The target is a DUF86 domain-containing protein from Oceanospirillales.

Target sequence: MTDVELAIIDQFIVRFSKLQDAMGAKLFPNVLALTQEHGDLPTFIDKVNKLEKIGAIESASAWLRLREMRNQFAHDYPDDPEIQAGLLNKAYGMADDLLDCLSHIKVFSEPYRAM

Starting nanobody, numbered sequentially along its chain: EVQLVESGGGVVQPGGSLRLSCAASGSISSFNILAWYRQAPGKQRELVALIGDGDITYSADSVKGRFTISRVNAKDTVYLQMNSLRPEDTALYYCYMWRRRGGSQYKYWGQGTLVTVSS

Modelled complex:
């Protein structure tokens, strides 16, 4: 029972982390540059807060919370099928949340790309 | 060794509310999973709700929208807010905490607090 569920959770953490890291390392700086907001933002948190202020993301704290929540999946899990199933269901919701953030940025960026 | 003590159980009418508390004898911030389970007479123990890193939460379908798990690390306490209670919620409710430390897994159980929902 749990081997398939454990494999899905492991794949989730790999794909979620890769997407979130690409958003932080590539997408966020590119959006800031596209909107001419990239100067004088020395920390990553400064960049995320600026993206919220200009409306590129809905919530800096929610995005950062998703990064904290993924830590739950970087460790071994309790040997309890109900906890493992609950974590799998939650991982699905986190993936939706991250993809919603990505979709919001795409809509936000469309007018700047037409310029 | 961490000891867990539940409180807040009692008798309540259907539609009522209760708030369960689980006080830990040590810091709960070191745990990766904090949870509530319940066991009705003659039935298997079942997960009710959990809270983990980054305050990730999950609730069983049978209680979703009615029960909310939360924690206050400064008080070393985990809570279960139980609203819109039904007779089928009658059970002994257990606090559970789990952590990984130094490659080993540690899990702790409380002794339970009884919730009775009677019409």
């Amino acid at each position: 029972m749990t081997d398939v569920e454990l494999a899905i959770i492991d794949q989730f953490i790999v794909r979620f982390s890769k997407l979130q890291d690409a958003m932080g390392a590539k997408l966020f700086p590119n959006v800031l540059a596209l909107t001419q907001e990239h100067g004088d933002l020395p920390t990553f948190i400064d960049k995320v807060n600026k993206l919220e202020k200009i409306g590129a993301i809905e919530s800096a704290s929610a995005w950062l919370r998703l990064r904290e929540m993924r830590n739950q999946f970087a460790h071994d899990y309790p040997d309890d099928p109900e906890i493992q199933a609950g974590l799998l269901n939650k991982a699905y919701g986190m993936a939706d949340d991250l993809l919603d953030c990505l979709s919001h940025i795409k809509v936000f960026s469309e007018p700047y790309r037409a310029m | 060794e961490v000891q867990l003590v539940e409180s807040g159980g009692g008798v309540v009418q259907p539609g009522g509310s209760l708030r369960l508390s689980c006080a830990a004898s040590g810091s709960i911030s070191s745990f990766n999973i904090l949870a509530w389970y319940r066991q009705a007479p003659g039935k298997q123990r079942e997960l009710v709700a959990l809270i983990g890193d980054g305050d990730i939460t999950y609730s069983a379908d049978s209680v979703k929208g009615r029960f909310t798990i939360s924690r206050v690390n400064a008080k070393d306490t985990v809570y279960l807010q139980m609203n819109s209670l039904r007779p089928e919620d009658t059970a002994l409710y257990y606090c559970y905490m789990w952590r990984r430390r130094g490659g080993s897994q540690y899990k702790y159980w409380g002794q339970g607090t009884l919730v009775t929902v009677s019409s």

Every structure and binding outcome here is computed, and none is measured.

The starting nanobody has no reliable placement on the target, so its contacts are unknown. How does a candidate with D53->S in CDR2 and W98->R in CDR3 compare with it?

Result: The candidate ranks worse, and the start remains the baseline, the best design so far. Its placement is also uncertain, so contacts offer no explanation.

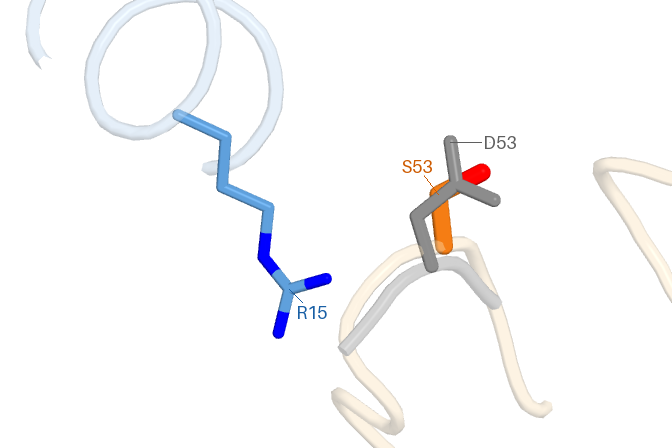
Binder D53->S near target R15, with the old binder laid onto the new pose, the old side chain gray, the new one orange and the target residue blue. These views use one predicted model apiece and draw its polar contacts as dashes; the text counts only contacts that most of the models share.

What does Y96->V do, replacing a CDR3 tyrosine whose partners are unknown?

Result: Predicted binding is reduced. An aromatic ring gives way to a small branched side chain, but neither design docks clearly enough to show why that matters.

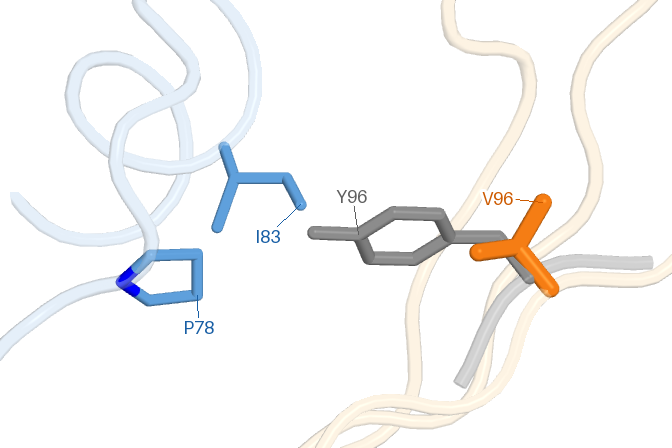
Binder Y96->V with target P78 and I83.

Binder F31 in CDR1 and D53 also lack assignable contacts. How does F31->K with D53->S fare?

Result: This pair is predicted to weaken binding. The loops become more positive and still find no definite site, leaving the cause open.

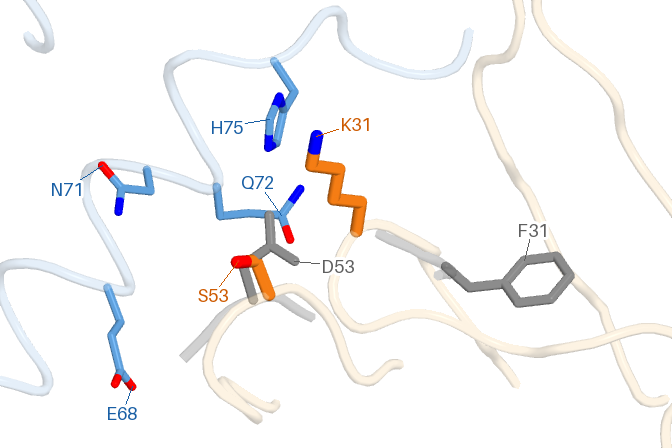
Binder F31->K and D53->S with target E68, N71, Q72 and H75.

What follows when G52->D and G54->Q add polar side chains to two CDR2 glycines with no established contacts?

Result: The candidate ranks worse and has no dependable pose. Lost glycine flexibility could contribute, though no contact evidence shows this.

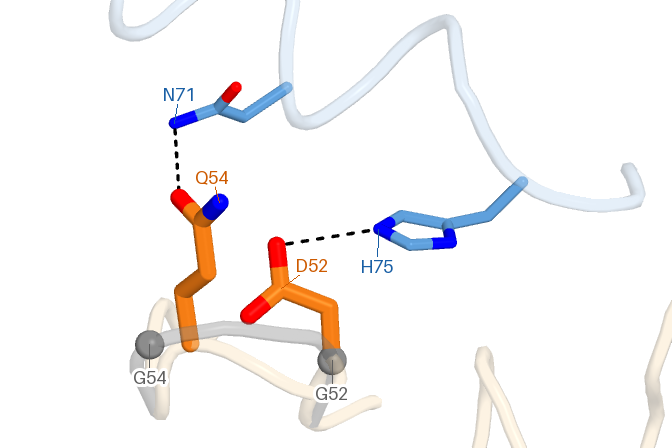
Binder G52->D and G54->Q near target N71 and H75, with the old binder laid onto the new pose.

L50 in CDR2 has no known partner either. What is the effect of L50->F?

Result: Predicted binding is improved, and this candidate becomes the baseline. The nanobody now takes a defined position, with F50 against target I83, G86 and L87. The broad ring probably suits this nonpolar helical patch, where glycine leaves room between two hydrophobic side chains.

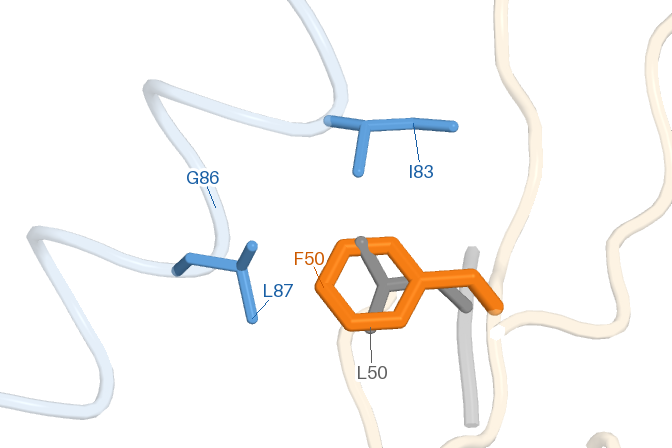
Binder L50->F with target I83, G86 and L87.

With binder F50 resting on target I83, G86 and L87, how does F50->R compare?

Result: It ranks far worse, and the defined pose disappears. Arginine likely fits poorly because this patch offers nothing to compensate for burying a charge. F50 stays.

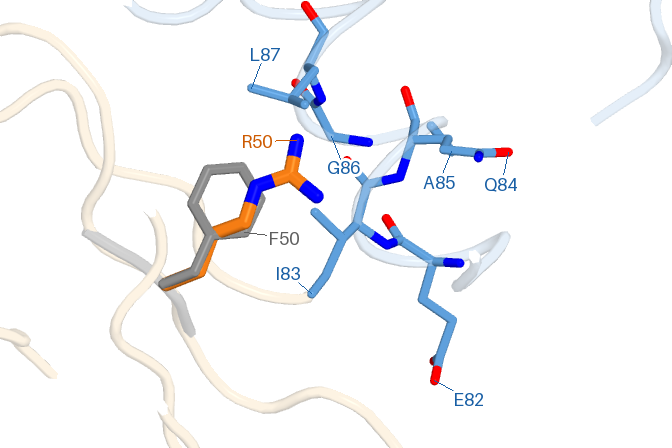
Binder F50->R, laid onto the earlier pose, with target E82 through L87.

Binder G54 only grazes target R65, E68 and M69. What does G54->A do?

Result: Predicted binding is essentially unchanged, so the mutation is not kept. A54 meets target E68 and makes a backbone hydrogen bond to target R65. Binder D53 gains a hydrogen bond to target H75, while binder I33 leaves target Q72, and these shifts may cancel.

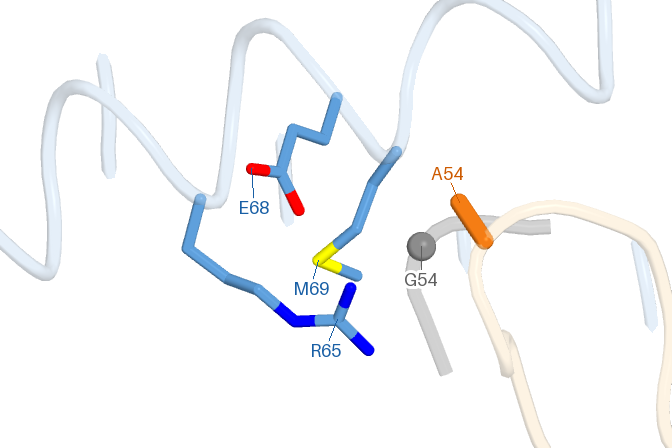
Binder G54->A with target R65, E68 and M69.

W98 in CDR3 lies against target loop residues Y77 and P78. How does W98->E fare?

Result: The candidate is predicted to bind far worse and cannot be placed reliably. Glutamate probably cannot replace the indole's contact with those two rings, and nearby target D76 and D79 may repel it.

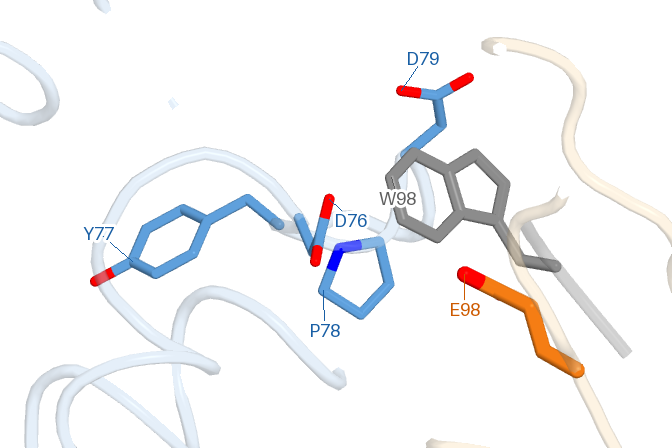
Binder W98->E with target D76, Y77, P78 and D79.

Binder F50 covers target I83, G86 and L87, while binder G52 just reaches target Q72. What happens with F50->Q and G52->N together?

Result: Predicted binding is greatly reduced, with no clear docking position. Putting a polar amide on the hydrophobic patch is a plausible cause, although the two mutations are not separated.

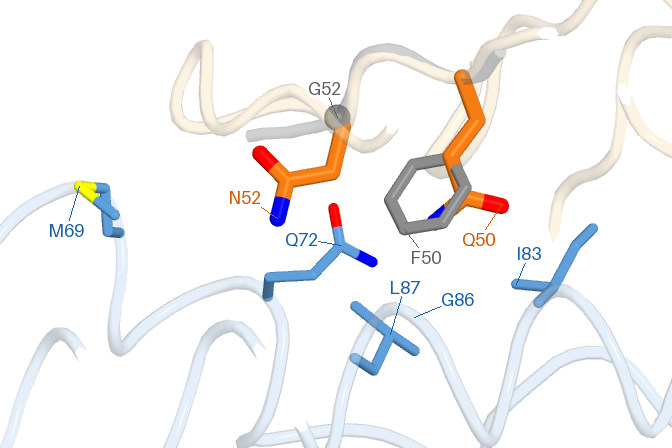
Binder F50->Q and G52->N, laid onto the earlier pose, with target M69, Q72, I83, G86 and L87.

N32 in CDR1 makes a backbone hydrogen bond to target Q72. Where does N32->S rank?

Result: It ranks about level with the baseline, which keeps N32. Serine only brushes target Q72, suggesting that this hydrogen bond contributes little.

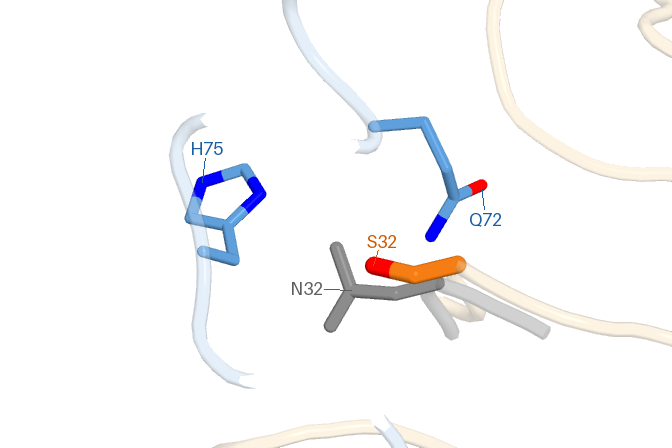
Binder N32->S with target Q72 and H75.

Binder Y58 sits on target G86, sharing the I83, G86 and L87 patch with binder F50. What comes of combining F50->R and Y58->F?

Result: The combination ranks far worse and has no settled pose. F50->R alone does the same, so it likely accounts for the drop, and the effect of removing the Y58 hydroxyl remains unknown.

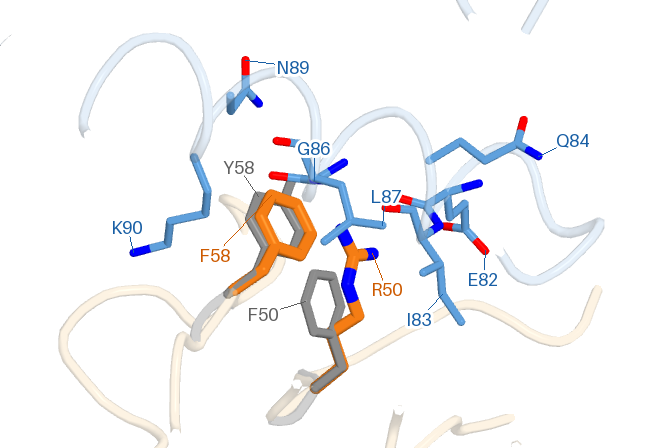
Binder F50->R and Y58->F, laid onto the earlier pose, with target residues including I83, G86, L87 and K90.

What if G54->L puts a branched hydrophobic side chain where the binder's glycine skims target R65, E68 and M69?

Result: Predicted binding is about the same, and the baseline stands. L54 lies against target N71, Q72 and H75, with a backbone hydrogen bond to Q72. New hydrogen bonds join binder N32 to the target D76 backbone and binder D53 to target Q72 and H75. Binder I33 and D53 lose their packing against Q72, which may offset the gains.

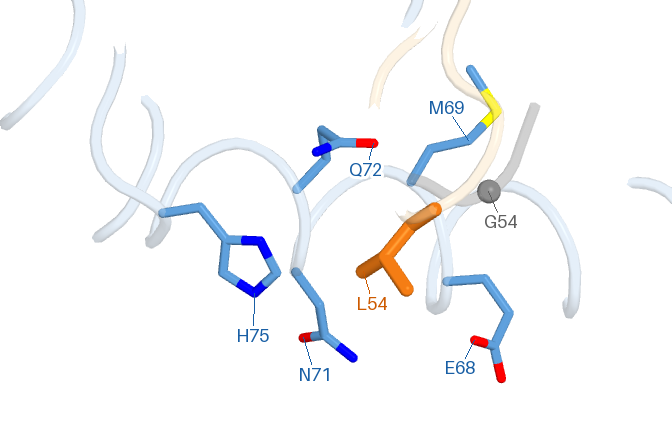
Binder G54->L with target E68, M69, N71, Q72 and H75.

Binder N32 and D53 both make backbone hydrogen bonds to target Q72, and D53 also leans on it. How does N32->E with D53->S compare?

Result: The ranking hardly moves, and neither mutation is kept. E32 scarcely reaches target Q72 and binder I33 no longer rests there, but S53 preserves the contacts of D53. The carboxylate at position 53 thus seems dispensable.

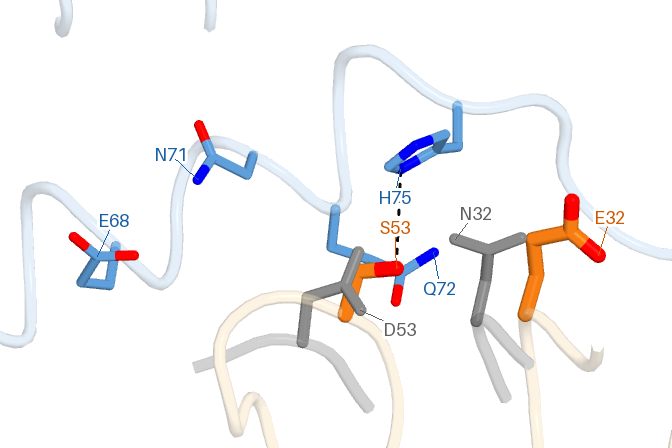
Binder N32->E and D53->S with target E68, N71, Q72 and H75.

In the current baseline, binder Y96 presses against target I83. What does Y96->Q do?

Result: It is predicted to weaken binding, and the pose becomes uncertain. Since valine also ranks worse here, the tyrosine ring may provide reach and nonpolar surface that neither replacement matches.

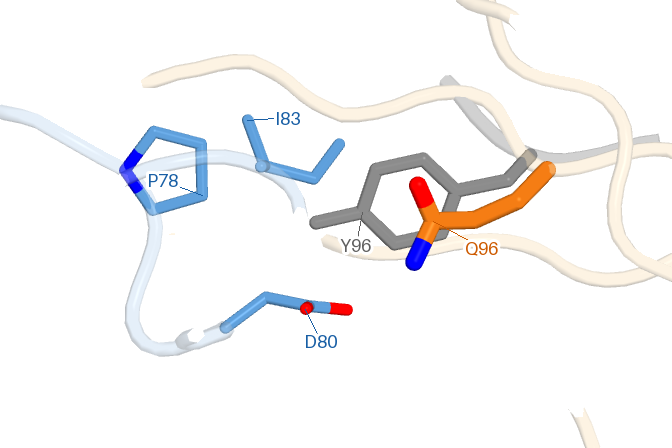
Binder Y96->Q with target P78, D80 and I83.

Binder G54 lightly contacts target R65, E68 and M69, and Q105 in CDR3 skirts target D76 through D79. How does G54->Y with Q105->P fare?

Result: This candidate ranks worse. Y54 meets target E68, N71 and Q72 and makes a backbone hydrogen bond to R65, but P105 has no consistent partner. Binder R100 shifts its packing from target D76 to H75 and hydrogen-bonds to the D76 backbone. Binder I33 and Y96 lose their packing on target Q72 and I83, respectively. Proline may distort CDR3, though neither mutation is tested alone.

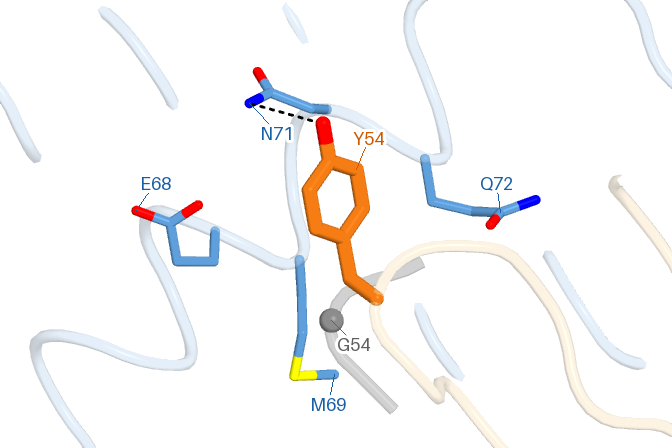
Binder G54->Y with target E68, M69, N71 and Q72.

Target Q72 has marginal contact with binder G52, and both packing and a backbone hydrogen bond with binder D53. What is the effect of G52->Y with D53->G?

Result: The candidate is predicted to bind far better and becomes the baseline. Y52 nestles against target F73, Y77 and L87 and hydrogen-bonds to the D76 backbone, while G53 only grazes target Q72. Binder N32 also bonds to the D76 backbone, binder G54 gains a backbone hydrogen bond to Q72, and binder D55 forms a salt bridge with target R65. Tyrosine plausibly fills an aromatic niche while glycine lets the loop adjust, but the gain belongs to the pair.

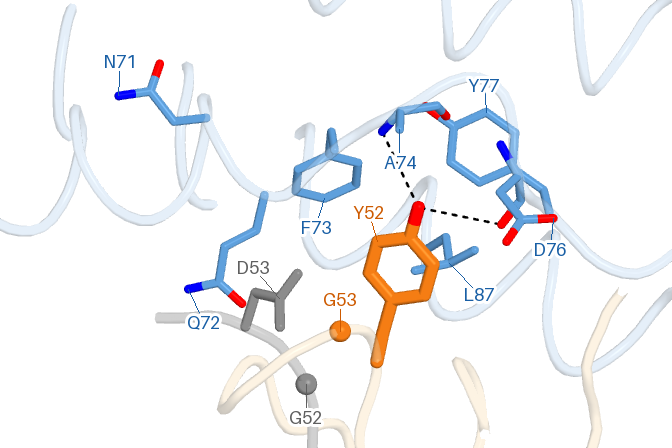
Binder G52->Y and D53->G with target residues including Q72, F73, D76, Y77 and L87.

Binder N32 now bonds to the target D76 backbone, and I56 in CDR2 contacts target M69, Q72, F73 and K90. Where does N32->T with I56->F rank?

Result: It ranks worse. T32 loses the hydrogen bond and only brushes target Q72 and D76. F56 keeps target M69 and K90 but trades Q72 and F73 for L87, and binder D55 loses a hydrogen bond to Q72. The missing bonds, the ring's bulk or both could be responsible.

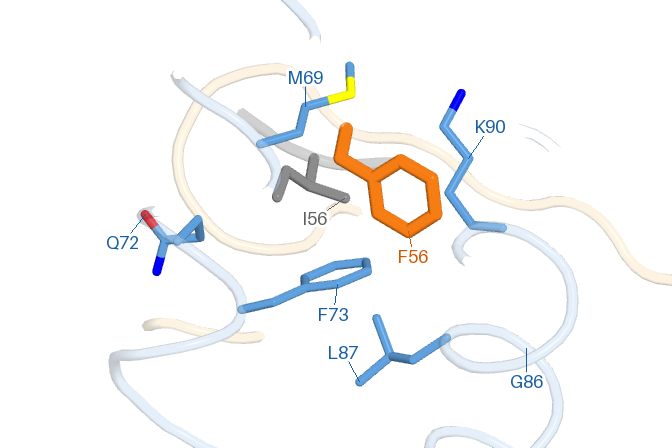
Binder I56->F with target M69, Q72, F73, G86, L87 and K90.

Binder G54 makes a backbone hydrogen bond to target Q72, and binder I56 sits among target M69, Q72, F73 and K90. What follows from G54->R with I56->V?

Result: The pair is predicted to strengthen binding, and both mutations are kept. R54 retains the backbone bond, lies along target Q72 and adds a salt bridge with target E68. V56 keeps the partners of isoleucine. The new charge pair is a plausible reason, although neither mutation is isolated.

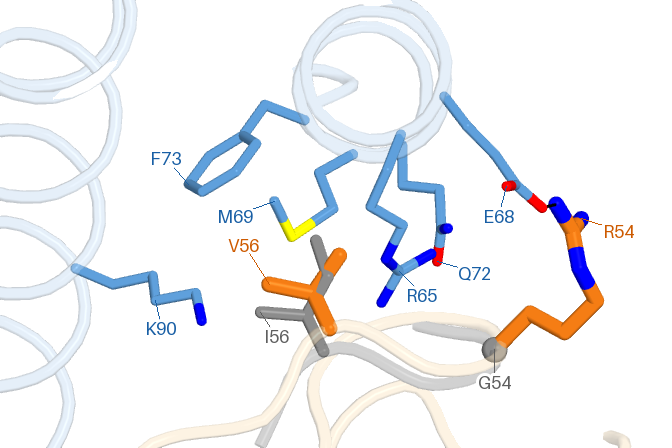
Binder G54->R and I56->V with target R65, E68, M69, Q72, F73 and K90.

The best design overall carries L50->F, G52->Y, D53->G, G54->R and I56->V, all in CDR2. It ranks far better than the start and has a confidently predicted interface.

Final sequence: EVQLVESGGGVVQPGGSLRLSCAASGSISSFNILAWYRQAPGKQRELVAFIYGRDVTYSADSVKGRFTISRVNAKDTVYLQMNSLRPEDTALYYCYMWRRRGGSQYKYWGQGTLVTVSS

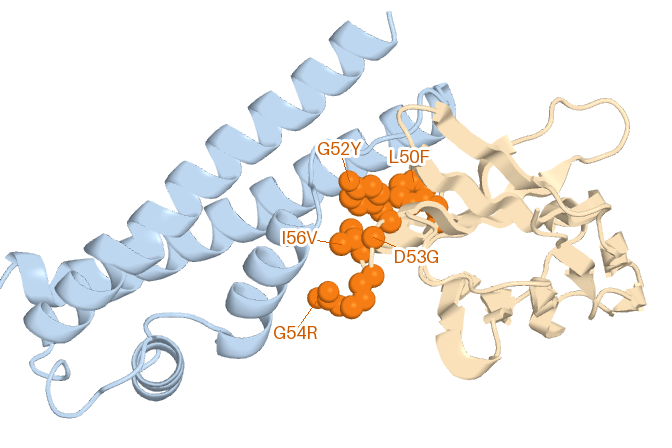
The whole final complex, with the target pale blue, the binder pale orange and side chains that differ from the start as orange spheres.

Against this target, the predictions favor aromatic side chains over its nonpolar surface. The clearest case is binder F50 on target I83, G86 and L87. Single mutations also support keeping binder W98 against target Y77 and P78, and binder Y96 against target I83. Binder Y52, paired with G53, extends this cover to target F73, Y77 and L87.

Around that core, the favored design matches charges: binder R54 with target E68, binder D55 with target R65, binder R100 with target D76, and binder K107 with target D79 and D80. None of these salt bridges is tested alone. A branched aliphatic residue at binder position 56 appears to suit target M69 and F73, and binder N32 supplies a hydrogen bond to the target D76 backbone.

The predictions disfavor replacing the binder's rings at 50, 96 and 98 with the charged, polar or smaller residues tried. They also disfavor G54->Y with Q105->P, and N32->T with I56->F. Alanine or leucine at binder position 54 makes new contacts yet leaves predicted binding about the same, so added contact alone is not enough.